Point mutations in a nanobody against a DUF465 protein

The target was a DUF465 domain-containing protein from Pseudomonadota: MFPEYRDQISLLKTQDAHFARLFDRHNQLDQEIHNMEAGILHGTTMEIERLKKEKLQLKDQLYAILRNTQA

The starting nanobody, numbered sequentially rather than by an antibody scheme, was: QVQLVESGGGLAQAGGSLRLSCAASGRSISDDTMAWFRQPPGKEREFVAAGDEILGATYYADSVKGRFTISRDNAKNTVYLQMNSLKPEDTAVYYCAASDGLLTDDESRFRYWGQGTQVTVSS

Predicted complex (target, then binder):
């Protein structure tokens, strides 16, 4: 893990409840998509694509917060 | 079908330079974290470099920092690794990898991998 982003993410998770919720949702989607593609959970191609789009939206929001936070 | 195809490997002298290319097809790399990993002879695969253009950030392993540069050309759907000041310990098979997650050096987070290209640096 990259030290500067690890520290910044850790700080935001404790100081910003909105960031924490987005981060947790992103990780939940990442795990769910992985499980569907690996065959551990049942999921259609359409369901997987919908979740991937939501994950990308969360990535965009998380990164916007990270870019705006001072180093 | 997603494919990553590395090229540009070969033999180099210590102190020399090589540029690796990784052409992606079946998927746009513009939203992805793109990374390079390498596997030295008889050793485990190790992180080299990663970049994510949505974040606007790049990261490097300490052993290559200042010598290697990751970049990409979204119009060509291609990621590059410029390797300068090569050392014999840079000898390895170099792999390109892609992830739709956050910027990371954790190889388990990368879903798409190339077949690798050999880089050999002689003294």
């Amino acid at each position: 893990m990259f030290p500067e982003y690890r520290d910044q993410i850790s700080l935001l998770k404790t100081q910003d409840a909105h960031f924490a919720r987005l981060f947790d949702r992103h990780n939940q989607l990442d795990q769910e998509i992985h499980n569907m593609e690996a065959g551990i959970l049942h999921g259609t191609t359409m369901e997987i694509e919908r979740l991937k789009k939501e994950k990308l939206q969360l990535k965009d929001q998380l990164y916007a917060i990270l870019r705006n936070t001072q180093a | 079908q997603v494919q990553l195809v590395e090229s540009g490997g070969g033999l180099a002298q210590a102190g020399g330079s090589l540029r690796l290319s990784c052409a992606a097809s079946g998927r746009s790399i513009s939203d992805d974290t793109m990374a390079w990993f390498r596997q030295p002879p008889g050793k485990e695969r190790e992180f080299v470099a990663a970049g994510d253009e949505i974040l606007g950030a790049t990261y490097y392993a300490d052993s290559v920092k200042g010598r290697f540069t990751i970049s990409r050309d979204n119009a060509k759907n291609t990621v590059y690794l410029q390797m300068n000041s090569l050392k014999p310990e840079d000898t390895a098979v170099y792999y390109c990898a892609a992830s739709d997650g956050l910027l990371t050096d954790d190889e388990s987070r990368f879903r798409y991998w190339g077949q690798g290209t050999q880089v050999t640096v002689s003294s």

All structures here were modeled, so read every binding effect as a prediction and not a measurement.

Upon mutating D to E at position 52 and S to K at position 99 of the binder, the complex was predicted to form far less readily. In CDR2, D52 had made a salt bridge with target K59 while hydrogen bonding to and resting against target Y63. S99 in CDR3 had no regular partner. The mutant could not be placed reliably. Glutamate's extra methylene may have pushed the carboxylate past its partners, though the new lysine could also be responsible.

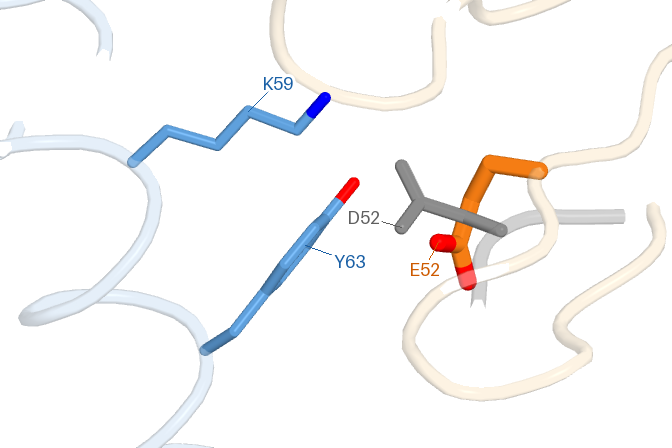
D to E at position 52, with the old side chain gray, the new one orange, and target K59 and Y63 blue. Dashes in these pictures mark polar contacts in a single prediction; the description keeps to bonds found in a majority of the models.

The binder with L to V at position 55 and D to N at position 100 was a much weaker predicted hit than the starting design. L55 in CDR2 had lain against target Y5 and Y63, and D100 in CDR3 had paired with target K55, despite the like charge of target D30 nearby. No convincing binding mode remained. Asparagine would relieve that repulsion but forfeit the salt bridge, and valine might fall short of the tyrosines.

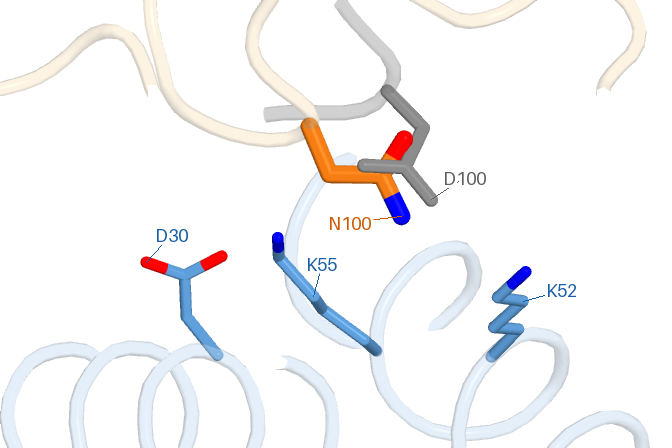
D to N at position 100, near target D30, K52 and K55.

With I to G at position 54 and F to Y at position 110, the binder was predicted to bind better. I54 in CDR2 had touched target K59 and Y63; glycine gave up that packing but kept the backbone hydrogen bond to target R67. Neither aromatic residue at 110 engaged the target consistently, and binder A57 and Y59 lost contact with target Y5 and P3, respectively. These contacts do not explain the gain, and neither mutation can be credited alone. Both were carried forward in the best design so far.

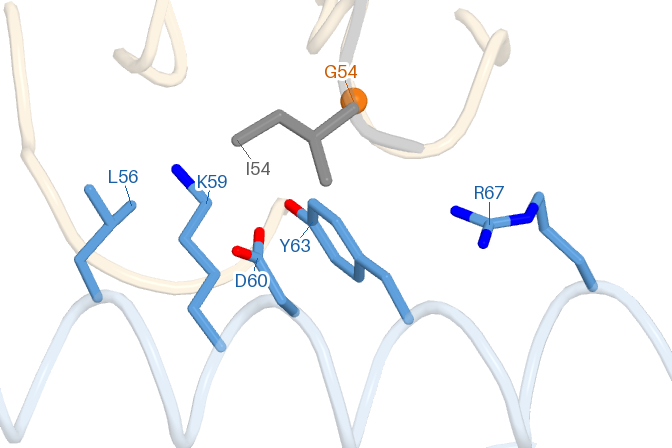
I to G at position 54, among target L56, K59, D60, Y63 and R67.

Given Y to R at position 59, this new design was expected to bind worse. The CDR2 tyrosine had no persistent contact in this background, whereas arginine reached target F2 and formed a salt bridge with target E4. Meanwhile, binder L102 lost its packing against target K59, so the gains on the target's N-terminal loop may have come at a cost on the helix.

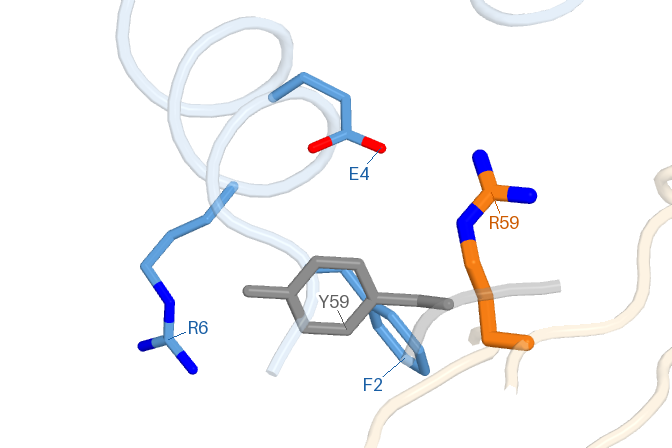
Y to R at position 59, beside target F2, E4 and R6.

When Y to N at position 59 went in instead, predicted affinity fell. Asparagine also touched target F2, so the contacts offer no clear cause. With both replacements faring worse, the aromatic ring may have been supporting the binder's own surface, and it stayed.

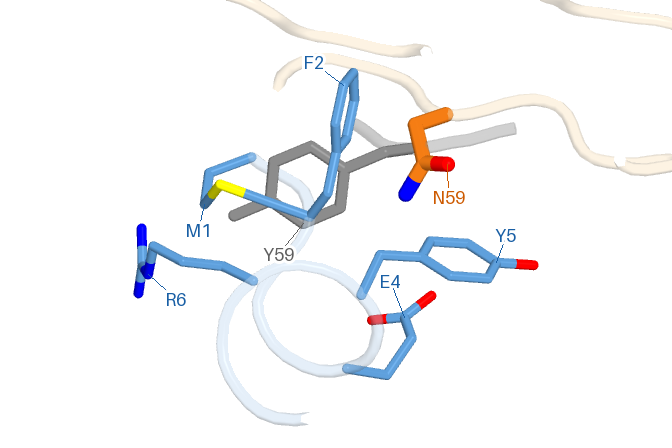
Y to N at position 59, with target M1, F2, E4, Y5 and R6.

Upon mutating L to Y at position 102, the modeled complex formed far less readily. This CDR3 leucine had nestled among target F23, K59, L62 and Y63, a largely hydrophobic patch on the helices. The mutant found no dependable orientation, suggesting that a rigid ring tipped with a hydroxyl did not fit there.

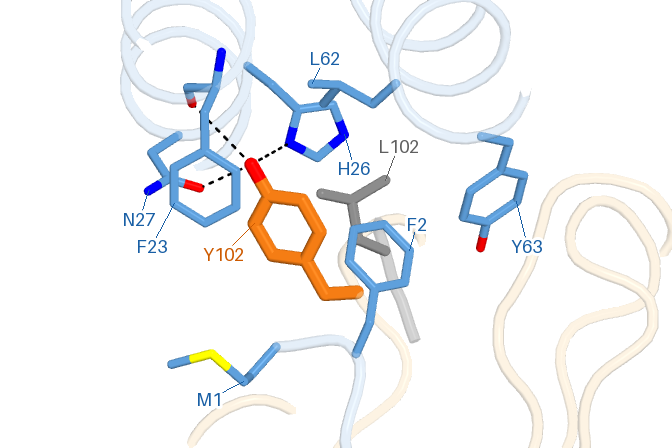
L to Y at position 102, with target residues including F23, H26, L62 and Y63.

The binder with L to F at position 102 and R to F at position 109 was a far weaker predicted hit than the best design so far. Its placement became uncertain. The mutations replaced both the leucine on that hydrophobic patch and the CDR3 arginine paired with target D30, so crowding, lost charge or both could have contributed.

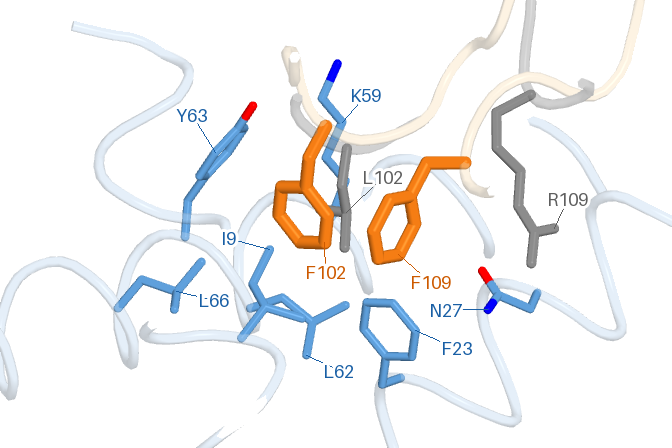
L to F at position 102 and R to F at position 109, with target residues including F23, N27, K59 and Y63.

With T in place of D at position 31, the binder was predicted to bind far worse. D31 in CDR1 had leaned on target L56 and made a backbone hydrogen bond to target K59. The mutant gave no trustworthy complex. Threonine branches next to the backbone and might have disturbed that geometry.

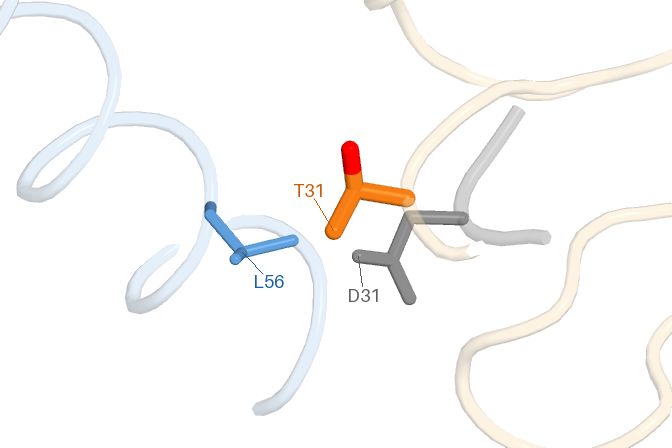
D to T at position 31, next to target L56.

Given R to E at position 109, the binder was expected to bind far worse. Arginine had formed a salt bridge with target D30, and after the charge reversal there was no reliable pose. Glutamate would add another carboxylate near an acid that already faced binder D100, making repulsion a likely cause.

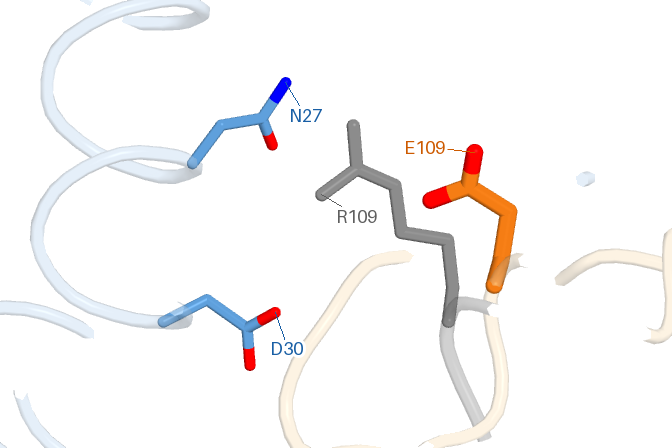
R to E at position 109, with target N27 and D30.

When L to I at position 102 was introduced, computed affinity fell. Isoleucine kept target F23 and Y63 and touched H26, but let go of K59 and L62; neighboring binder L103 also stopped packing against target Y5. Since the isomers have similar size and hydrophobicity, this site appeared sensitive to where the side chain branched.

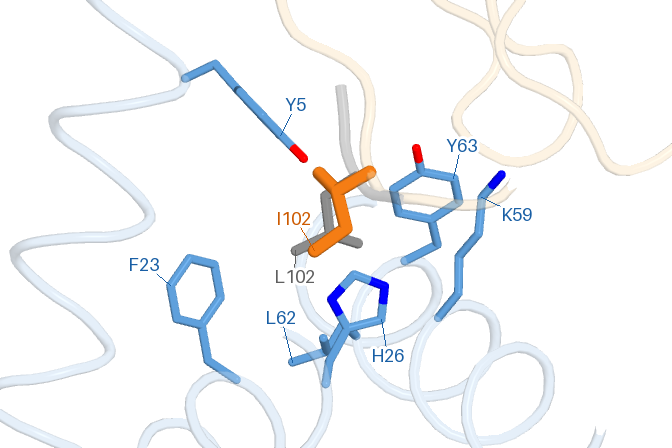
L to I at position 102, among target Y5, F23, H26, K59, L62 and Y63.

Upon mutating L to W at position 103, the complex was predicted to form much less readily. Tryptophan preserved this CDR3 residue's packing against target Y5 and its backbone hydrogen bond to target Y63, and added target F2. Binder A50 and Y59 picked up target F2 and P3, respectively. However, binder L102 lost target K59, and binder D105 lost a salt bridge with target R6. The bulky indole may have shifted the loop, trading useful interactions for poorer ones.

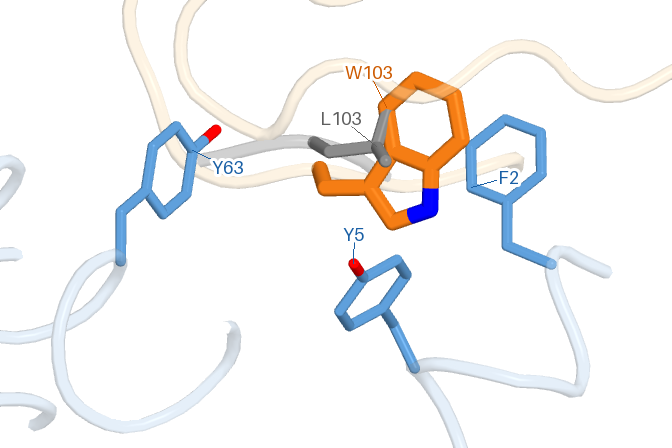
L to W at position 103, beside target F2, Y5 and Y63.

The binder with D to G at position 52 was a far weaker predicted hit than the best design so far. Glycine removed the side chain that had engaged target K59 and Y63, and no well-defined complex emerged. This isolated mutation suggested that the aspartate mattered in itself, although added loop flexibility could have contributed.

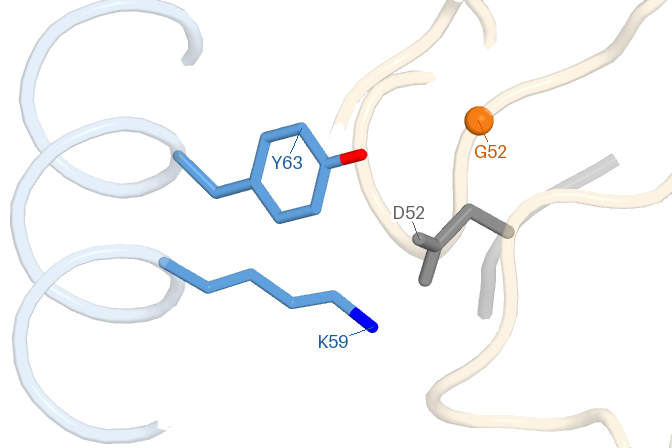
D to G at position 52, facing target K59 and Y63.

With D to F at position 52 and D to E at position 100, the binder was computed to bind far worse. The model could not settle on an arrangement. Phenylalanine cannot replace the aspartate's polar bonds to target K59 and Y63. Glutamate kept the charge that had paired with target K55, but the effect of its longer reach could not be separated out.

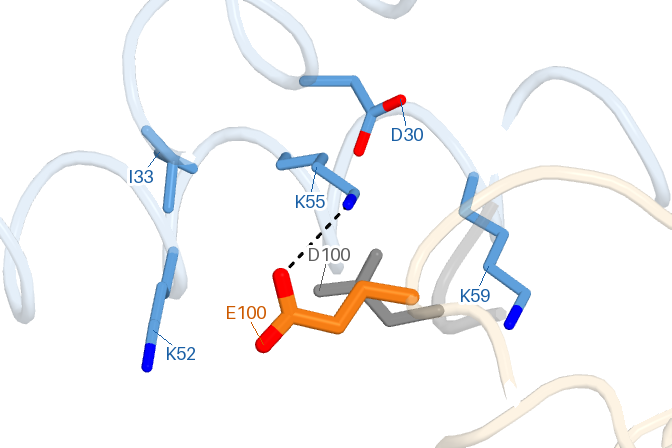
D to E at position 100, with target D30, I33, K52, K55 and K59.

Given D to R at position 32 and L to T at position 55, the binder was expected to bind much worse. D32 in CDR1 had only grazed target K59, while L55 had covered target Y5 and Y63. The mutant lacked a credible pose. Arginine might have repelled the lysine, or the small, polar threonine might have packed poorly against the rings.

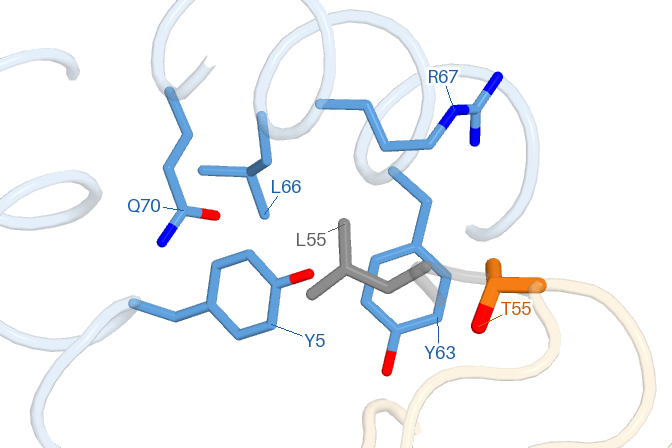
L to T at position 55, near target Y5, Y63, L66, R67 and Q70.

When D to F at position 100 was put in alone, predicted affinity fell steeply. Aspartate had both lain against target K55 and paired with its charge, and the mutant could not be positioned with confidence. Any relief from target D30 was apparently outweighed by losing the salt bridge or putting a large nonpolar ring among charges.

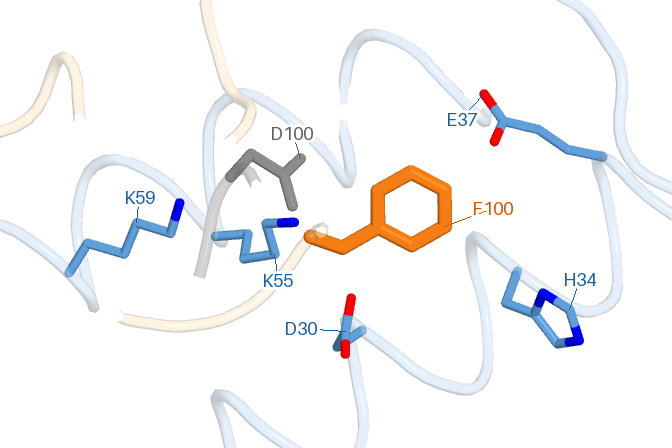
D to F at position 100, among target D30, H34, E37, K55 and K59.

Upon mutating D to N at position 100 and L to K at position 102, the modeled complex formed far less readily. Its geometry was unresolved. Asparagine removed the charge facing target K55, while lysine would put a charge into the hydrophobic site beside target K59. Either could account for the loss.

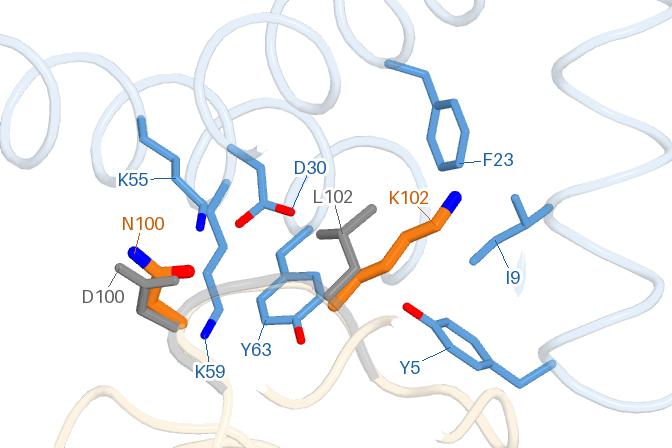
D to N at position 100 and L to K at position 102, overlaid on the earlier design's pose, with target residues including F23, D30, K55 and K59.

The binder with G to P at position 101 was a much weaker predicted hit than the best design so far. This CDR3 glycine had hydrogen bonded through its backbone to target K59, and the mutant had no clear binding mode. Proline's restricted backbone probably distorted the stretch between binder D100 and L102.

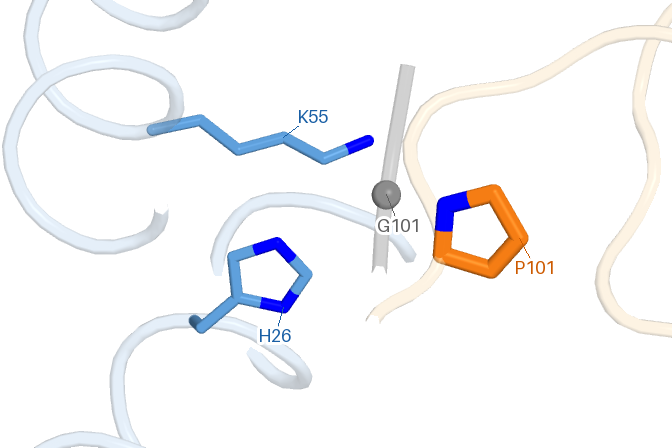
G to P at position 101, overlaid on the earlier design's pose, near target H26 and K55.

With L to F at position 55, the binder was predicted to bind about equally well. Phenylalanine retained target Y5 and Y63 and extended to L66, R67 and Q70, while binder Y59 gained a hydrogen bond to target Q70. There seemed to be room for a larger hydrophobic group, but the wider contact brought no clear benefit, and leucine stayed.

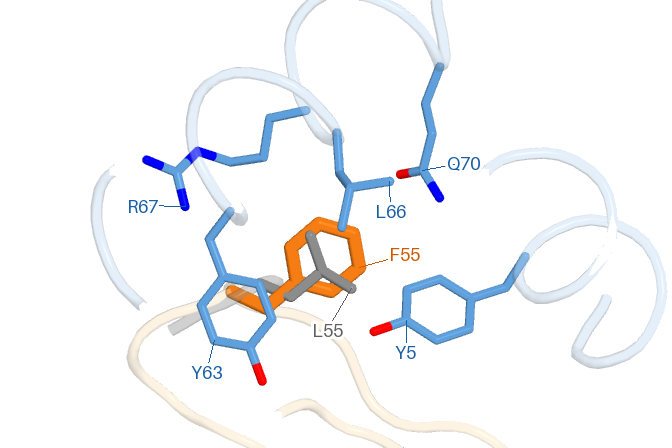
L to F at position 55, with target Y5, Y63, L66, R67 and Q70.

Given D to R at position 31, the binder was expected to bind better. Arginine kept the contact with target L56 and the backbone hydrogen bond to target K59, and added a salt bridge with target D60. That pairing plausibly outweighed the loss of binder R111's hydrogen bond to target H34. Unlike threonine, arginine offered a long, flexible stem and a complementary charge. The mutation was kept.

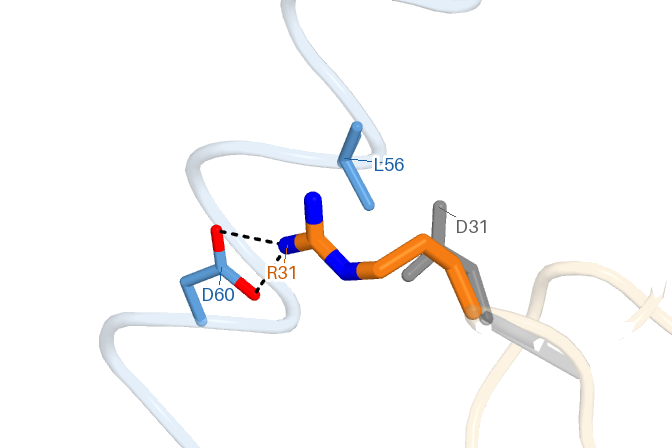
D to R at position 31, beside target L56 and D60.

The best design overall combined D to R at position 31, I to G at position 54 and F to Y at position 110. It had a confidently modeled interface and was predicted to bind far better than the start: QVQLVESGGGLAQAGGSLRLSCAASGRSISRDTMAWFRQPPGKEREFVAAGDEGLGATYYADSVKGRFTISRDNAKNTVYLQMNSLKPEDTAVYYCAASDGLLTDDESRYRYWGQGTQVTVSS

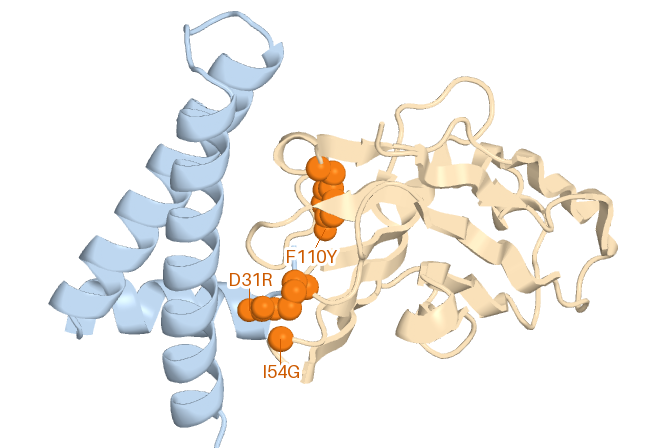
The whole final complex, with the target pale blue, the binder pale orange and the side chains that differ from the start as orange spheres.

Against this target, the predictions favor closely fitting hydrophobic residues surrounded by matched charges. Binder L102 fills the site around target F23, L62 and Y63, binder L103 and Y59 meet target F2 and Y5, and leucine or phenylalanine at 55 covers target Y5 and Y63. Binder aspartates at 52 and 100 suit target K59 and K55, while arginines at 31 and 109 suit target D60 and D30. Glycine is favored at binder position 101, as is G54 together with Y110. The predictions argue against aromatic bulk at 102 or 103, branching near the backbone at 31 or 102, proline at 101, polar replacements for Y59, and stripping the charges at 52, 100 or 109.